The target is a putative quinol monooxygenase from Streptomyces hygroscopicus, and the sequence used may be just one domain of it. Its binding site combines strand edges, loops and short stretches of helix, with acidic side chains lying close to hydrophobic ones.

Target sequence: MSHTYLQIIVDYQIESGAEQTVLEALAHLAADSRQEPGNLSYEFFRDVEDPLHVVVLERYTDDEAFAAHRASPHFATIATEQIIPHLTERVVRTFSSR

The binder is an antibody Fv, made of heavy chain (HC) and light chain (LC) variable domains.

Starting design: VH: EVQLVQSGPEVKKPGASIKVSCRASGYTFTVYELTWVRQAPGQGLEWMGWIKPQIGLTNSAQKFQGRVTMTTDTSTSTAYMEVRSLRSDDTAVYYCARSAIEGGEIQWAAYWGQGTLVTVSS VL: DIVMTQSPLSLPVTLGQPASISCRSSRGLLSRFGNTLLNWFQQRPGQSPRRLIHNASNLISGVPDRFSGSGSRTDFTLKISRVEAEDVGVYYCMQRMDSPPTFGQGTKVEIK

Computed backbone of the complex, before any changes:
Amino acid sequence: MSHTYLQIIVDYQIESGAEQTVLEALAHLAADSRQEPGNLSYEFFRDVEDPLHVVVLERYTDDEAFAAHRASPHFATIATEQIIPHLTERVVRTFSSR
Amino acid sequence: EVQLVQSGPEVKKPGASIKVSCRASGYTFTVYELTWVRQAPGQGLEWMGWIKPQIGLTNSAQKFQGRVTMTTDTSTSTAYMEVRSLRSDDTAVYYCARSAIEGGEIQWAAYWGQGTLVTVSS
Amino acid sequence: DIVMTQSPLSLPVTLGQPASISCRSSRGLLSRFGNTLLNWFQQRPGQSPRRLIHNASNLISGVPDRFSGSGSRTDFTLKISRVEAEDVGVYYCMQRMDSPPTFGQGTKVEIK
């Protein structure tokens, strides 16, 4: 039986000067997100050609797991209060593994 | 309710300085950047710069660099914008504005102060 | 800096009739993530500006649906399907593609 999962790809465009703040907050968000029962992985990568661009790769068991992630206290305190205010753009794309 | 309340109107002579205040209420002051925009009488809007209270980072338009200083006092939830070496063409209404986060996206200039008229005349 | 050019600068309108405001940018406003970084603001007489439209076409919550935005790349339009008395004021487009953000000159809408 093959396993399906939800792949989330998030693009951050960071306001110049805020990159260290965002990267530090993102490390904490990743650590907390990996403890969620429905999170399968949480990785983030800085664009070598544009250091203000970060790609976040997140995998969840299903849509309910991703909804639980967005409703979590760590999403509210870290993502909403410490990351998003320093972004000029944030784009979320969702893909099923199949 | 988000509110941005600015200091009252002022009359200044050329060469003086002006410091406009913007007192914020109804939200966690440090989360959102504050933007300053001015409007000369009968003219359009002109972006001056922004400050991020959380990290103390500022950015200003090149034409204002060197004579505009933006600061915050987090203990009073107040932002300040100072223009030095005032000229008659600095006569304007000065606005502070706050961003918002809606649908997980930052939205520029979601809330505006009432404006502060600064008149520079000899 | 990106130059934003509005036309017309003055727009006398008849109540209940449509109105259309054009905005052009000196450079494209489409981000590499597919967003068009163009906002519209309204300033009623004696008031502070308020948001109308985010990212060219997304109506801000609480704004009447008689307002709509469209356009792509460098050419943008704000439309009012049926002008009401409360729509009197100056309308500004603004780009957030590059720093500094810049505004158009404004379009003054008046009832004739």

Numbering is sequential along each chain. Binder residues carry an HC or LC label, and unlabelled residues belong to the target. All structures and outcomes here are computed, with designs judged at their modelled interfaces, and nothing is measured. Each variant is made from the running best, initially the starting design, and compared with it.

## Variant 1: LC F33L

LC F33, in CDR-L1, packs against D11, H53, E89 and V91 on the target's strands. Per the model, LC F33L probably does not alter affinity, and the running best stays. Leucine touches the same residues, although neighbouring LC R32 loses its packing on D50 and its hydrogen bond to H53. An aromatic ring seems unnecessary here.

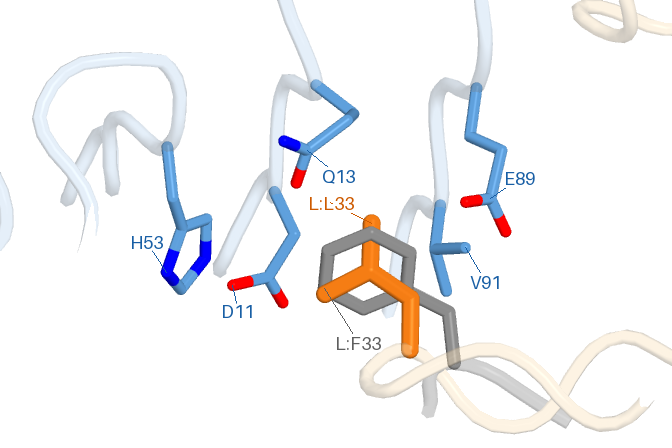
LC F33L beside D11, H53, E89 and V91, with the old side chain gray, the new one orange and target residues blue. In every panel, a dashed line is a polar contact in that particular model; the text follows the consensus of the predictions, so the two can differ.

## Variant 2: HC L57F, G104P, E105N and LC R32E

HC L57 rests on G17, the HC G104 backbone hydrogen bonds to R90, and HC E105 only grazes R90. LC R32 forms a salt bridge with D50 and a hydrogen bond to H53. With these replacements, predicted binding weakens greatly, and the variant is dropped. The model cannot place the antibody reliably. Glutamate near D50 could be repelled, but no single replacement can be blamed.

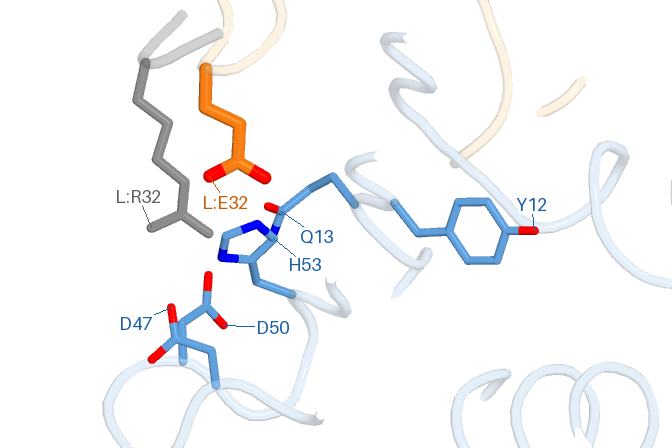
LC R32E near D47, D50 and H53, with the variant laid onto the earlier design's pose.

## Variant 3: LC F33P

This replacement puts proline where LC F33 meets D11, H53, E89 and V91. From what the model says, it likely diminishes binding, so it is not kept. Proline retains those contacts except H53, while LC R32 loses its D50 salt bridge and H53 hydrogen bond. The short, rigid residue may both fall short of H53 and reshape the loop.

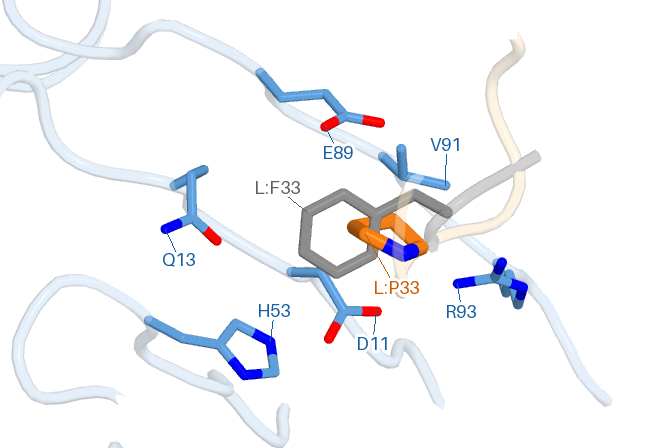
LC F33P with D11, H53, E89 and V91.

## Variant 4: HC V31N, G104Y and LC F33R, N35Y

HC V31 packs on E81, and HC G104 bonds to R90 through its backbone. LC F33 covers the strand patch around H53, and LC N35 hydrogen bonds to E89. Following these replacements, the target is expected to be bound far worse than by the running best, which stays. No dependable binding arrangement emerges, so contacts cannot explain the loss.

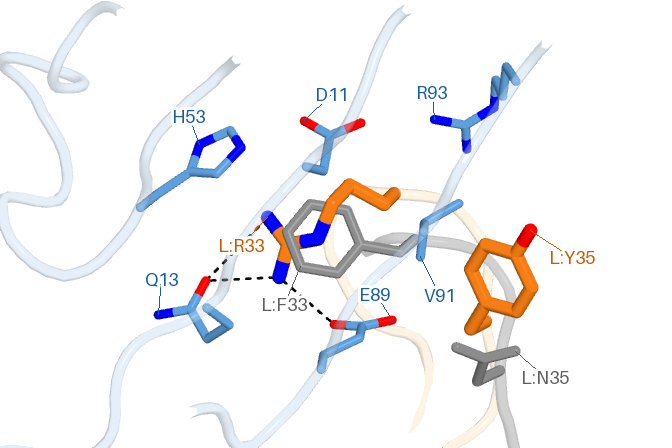
LC F33R and LC N35Y near D11, H53, E89 and V91.

## Variant 5: HC I106P

HC I106, in CDR-H3, packs against P85. Per the model, HC I106P probably boosts affinity, and this variant becomes the running best. Proline gives up P85 and lies against I84, L87, T88 and E89. Its ring restricts the backbone, which may hold CDR-H3 in a shape that fits this stretch of the target.

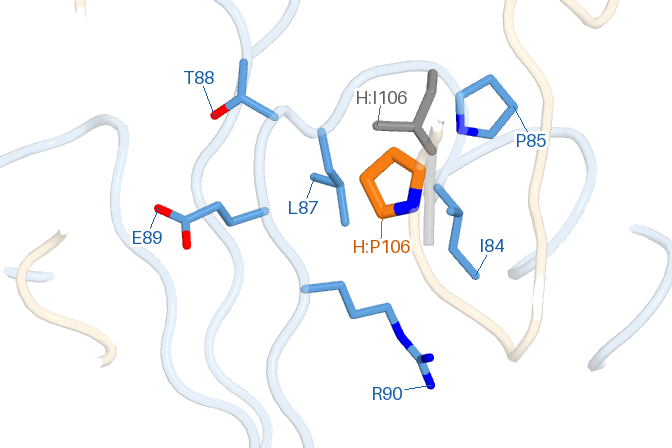
HC I106P beside I84, P85, L87, T88 and E89.

## Variant 6: LC R32Y

In the running best, LC R32 forms salt bridges with D47 and D50 and packs on D50 and H53. With LC R32Y, modelled binding weakens, and arginine is retained. Tyrosine finds no lasting contact with the target. A neutral, stiffer side chain probably suits this acidic corner less well than a long, flexible cation.

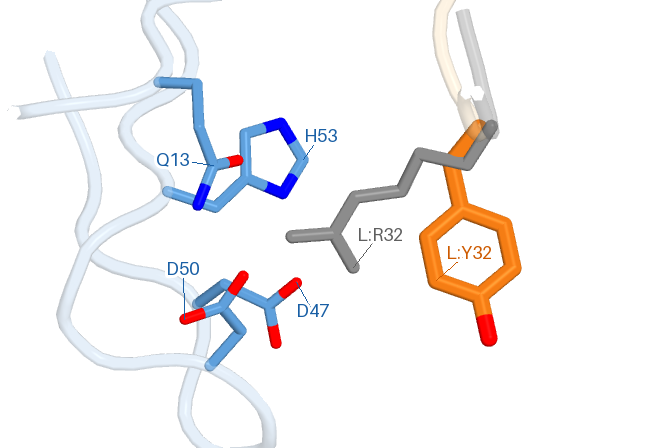
LC R32Y near D47, D50 and H53.

## Variant 7: HC P106E

HC P106 lies along I84, L87, T88 and E89. From what the model says, HC P106E likely diminishes binding severely, so proline stays. Glutamate makes no stable target contact. The replacement removes the ring's constraint and brings a negative charge toward hydrophobic residues and acidic E89, and either could be costly.

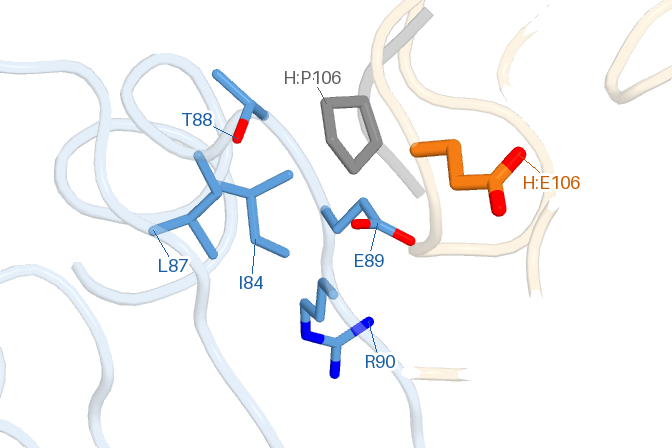
HC P106E with I84, L87, T88 and E89.

## Variant 8: HC Q54L, A100S, P106I and LC L37R

HC Q54 hydrogen bonds to H86 and the E81 backbone, while HC A100 has no regular target contact. HC P106 packs on I84 and L87 through E89, and LC L37 on E89. Following these replacements, the target is predicted to be bound worse than by the running best, and none is kept.

LC R37 gains a salt bridge with E89 and a hydrogen bond to the T88 backbone, while LC R96 loses its own bond there. HC L54 and HC S100 make no lasting contact, HC I106 touches only I84, and HC I55 leaves H86. The losses plausibly outweigh the new salt bridge, though their shares are unknown.

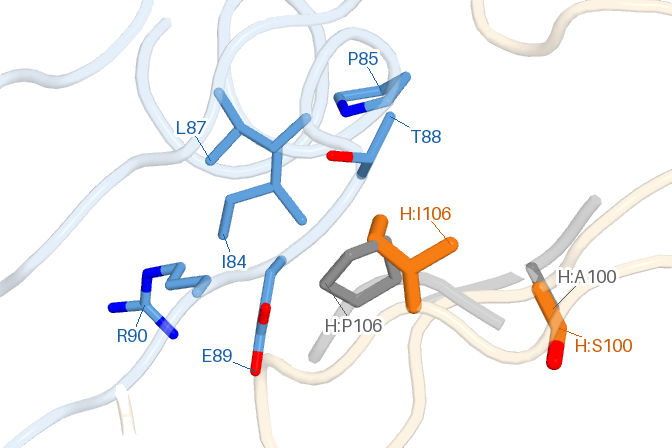
HC P106I and HC A100S near I84, P85, L87 and E89.

## Variant 9: LC F33R

Here arginine alone replaces LC F33 over D11, H53, E89 and V91. Per the model, LC F33R probably leaves affinity about where it is, and the running best stands. Arginine packs on H53 and E89 and hydrogen bonds to H53, while LC R32 loses its salt bridges. The gains and losses may cancel, which suggests those bridges are not indispensable.

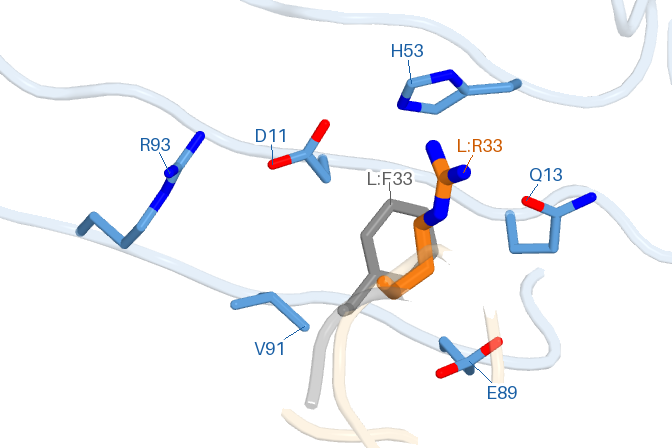
LC F33R beside D11, H53, E89 and V91.

## Variant 10: HC G104F

HC G104 meets the target through its backbone hydrogen bond to R90. With HC G104F, predicted binding holds steady, and glycine stays. Phenylalanine preserves the bond and adds packing on R70 and F75. There appears to be room for a large side chain, but the extra contact brings no clear benefit.

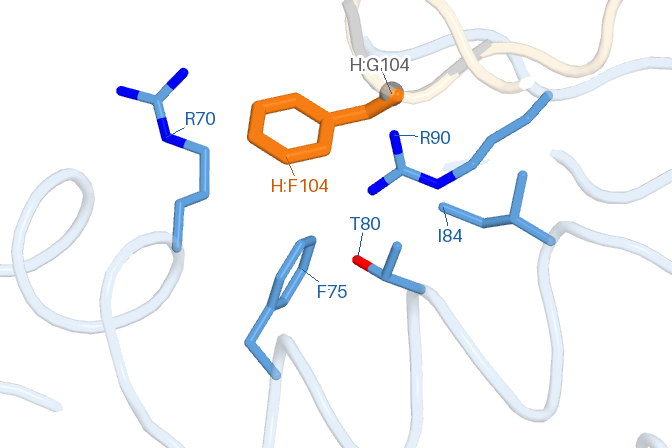
HC G104F with R70, F75 and R90.

## Variant 11: LC F33E

This replacement brings glutamate to the patch of D11, H53, E89 and V91 that LC F33 covers. From what the model says, it likely diminishes binding, and it is set aside. Glutamate packs on D11, E89 and V91 and gains a backbone hydrogen bond to R93, while LC N35 adds packing on E89. However, it misses H53 and sits close to the like charge of D11. Repulsion is a reasonable explanation, and proline also missed H53, whereas the tolerated leucine and arginine reach it.

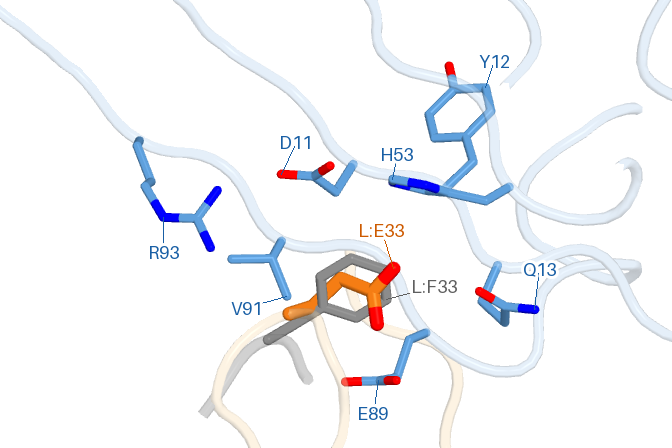
LC F33E among D11, H53, E89, V91 and R93.

## Variant 12: HC I55Y

HC I55, in CDR-H2, nestles against A18, T21 and H86. Following HC I55Y, the target is expected to be bound worse than by the running best, which is unchanged. Tyrosine touches only T21, and HC K52 and HC Q54 lose their hydrogen bonds to the backbones of P85 and E81, respectively. The ring may be too bulky, displacing its neighbours.

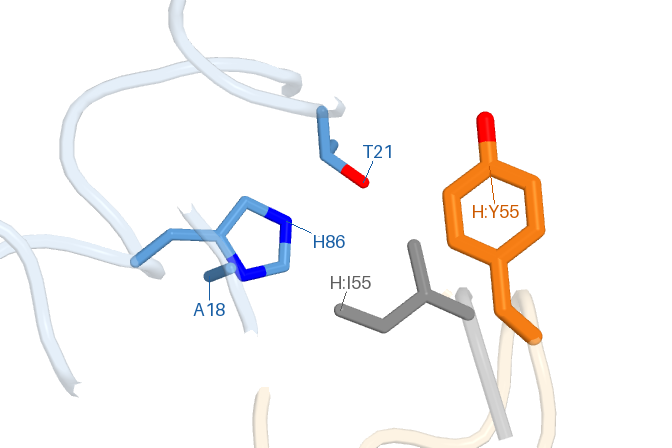
HC I55Y beside A18, T21 and H86.

## Variant 13: HC I55S

Serine now replaces HC I55 against A18, T21 and H86. Per the model, HC I55S probably lowers affinity, so isoleucine remains. Serine keeps no steady contact, HC K52 and HC Q54 lose their hydrogen bonds to H86, and HC Q54 also lets go of E81. Since larger and smaller residues both disturb these neighbours, isoleucine's fit probably helps position the loop.

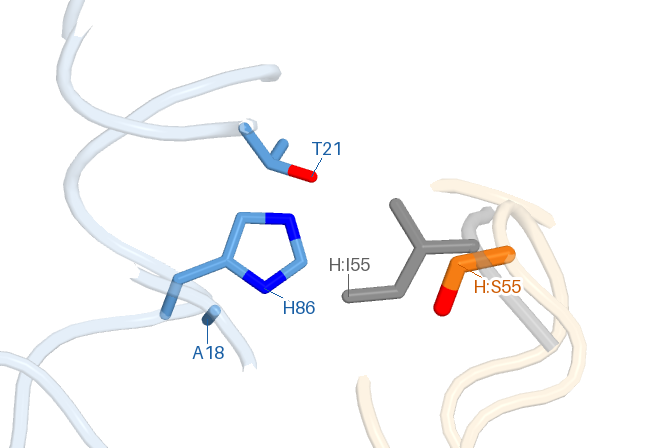
HC I55S with A18, T21 and H86.

## Variant 14: HC I101S, P106I and LC S31H, R32Q

HC I101 packs on T80, I84 and P85, and HC P106 on I84 and L87 through E89. LC S31 hydrogen bonds to E89, and LC R32 pairs with D47 and D50. With these replacements, computed binding weakens sharply, and the variant is discarded.

HC S101 retains only I84, HC I106 loses I84, and HC K52 loses its bond to H86. LC H31 packs on Q13 and E89, LC Q32 hydrogen bonds to Q13 and D50, LC F33 adds Y12, and LC R96 gains a salt bridge with E89. Thinner hydrophobic packing around I84 and P85 may outweigh these additions, but no replacement is isolated.

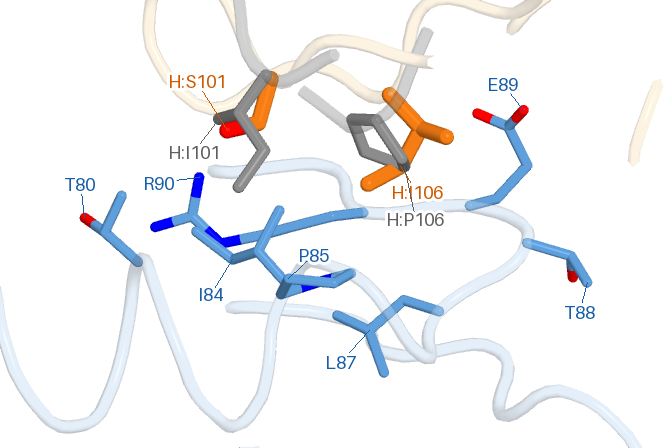
HC P106I and HC I101S near T80, I84, P85 and L87.

## Variant 15: HC I55F, L57I, P106Q and LC S31T

HC I55 touches A18, T21 and H86, HC L57 touches G17, and HC P106 lines I84 and L87 through E89. LC S31 bonds to E89. From what the model says, these replacements likely diminish binding greatly, and none is carried forward.

HC Q106 hydrogen bonds to E15 and the backbones of P85 and L87, and LC T31 keeps the E89 bond. HC F55 loses A18, which HC I57 picks up, while HC Q54 loses its hydrogen bonds and HC K52 its packing on E15. The disturbed CDR-H2 and the missing proline could both contribute.

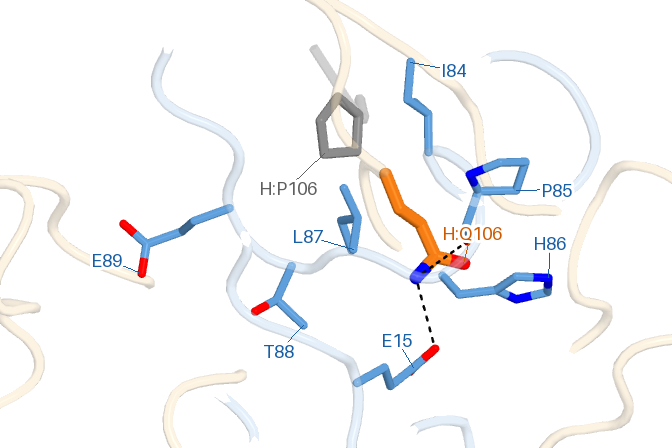
HC P106Q beside E15, P85, H86 and L87.

## Variant 16: HC G104P

Proline alone replaces HC G104, whose backbone bonds to R90. Following HC G104P, the target is predicted to be bound far worse than by the running best, so glycine is kept. The bond survives and HC P106 merely loses T88, so contacts do not explain the size of the drop. Because phenylalanine is tolerated, proline's restricted backbone is a likelier cause than bulk.

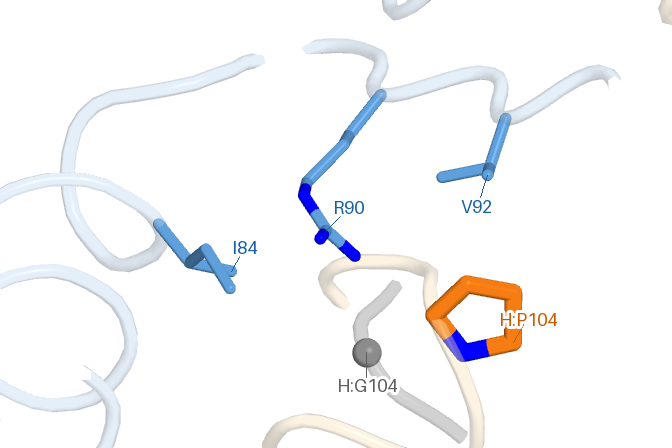
HC G104P near I84, R90 and V92.

## Variant 17: HC E33Q and LC F33L, D98S, P100Q

HC E33, in CDR-H1, sits close to the like charge of E15. LC F33 packs on D11, H53, E89 and V91, while LC D98 and LC P100, in CDR-L3, have no steady target contact. Per the model, these replacements probably boost affinity, and the variant becomes the running best.

HC Q33 only brushes E15, LC L33 keeps phenylalanine's partners, and LC S98 and LC Q100 remain off the target. HC K52 loses its hydrogen bond to H86, and LC R32 its packing on D50. Relief of repulsion near E15 is an attractive explanation, especially as LC F33L alone made little difference earlier, but the credit cannot be assigned.

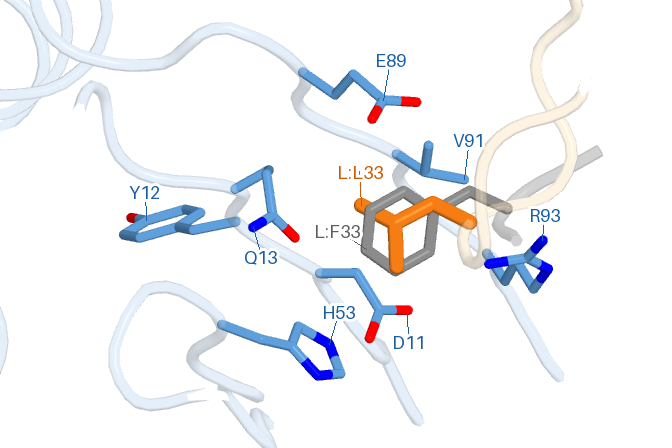
LC F33L with D11, H53, E89 and V91.

## The resulting design

Variant 17 is the best overall, carrying HC E33Q and I106P with LC F33L, D98S and P100Q. It is predicted to bind far better than the start, with a confidently modelled interface.

Final design: VH: EVQLVQSGPEVKKPGASIKVSCRASGYTFTVYQLTWVRQAPGQGLEWMGWIKPQIGLTNSAQKFQGRVTMTTDTSTSTAYMEVRSLRSDDTAVYYCARSAIEGGEPQWAAYWGQGTLVTVSS VL: DIVMTQSPLSLPVTLGQPASISCRSSRGLLSRLGNTLLNWFQQRPGQSPRRLIHNASNLISGVPDRFSGSGSRTDFTLKISRVEAEDVGVYYCMQRMSSQPTFGQGTKVEIK

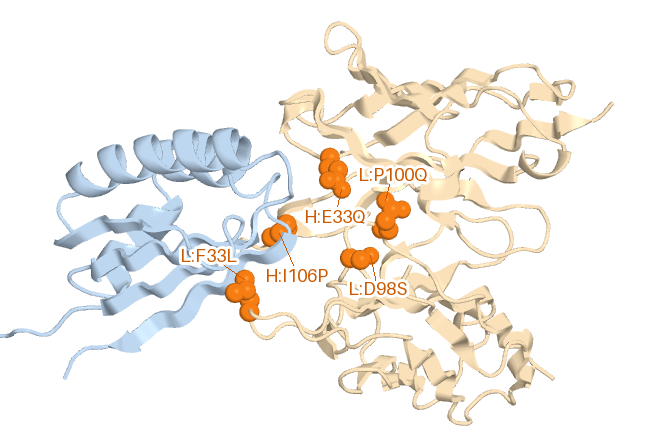
The whole final complex, with the target pale blue, the binder pale orange and side chains that differ from the start as orange spheres.

## What this target wants

The predictions favor a close hydrophobic fit to the stretch from I84 to E89. Proline at HC 106 is the only single replacement that helps, and HC I101 packs nearby on T80, I84 and P85. HC 104 bonds to R90 through its backbone and accepts glycine or phenylalanine.

In CDR-H2, they favor isoleucine at HC 55 over larger tyrosine or smaller serine. Around it, HC K52 pairs with E15 and HC Q54 hydrogen bonds to E81 and H86, although neither is tested alone.

On the light chain, LC S31, LC N35 and LC L37 surround E89, and LC R96 bonds to the T88 backbone. LC 33 does best with a side chain that reaches H53, such as phenylalanine, leucine or arginine. Arginine outperforms tyrosine at LC 32, though its salt bridges are absent from the final interface.

The predictions argue against glutamate at LC 33 or HC 106, and possibly at HC 33, all near target acids. They also disfavor proline at HC 104 or LC 33, and new polar contacts that come at the expense of well-fitted packing.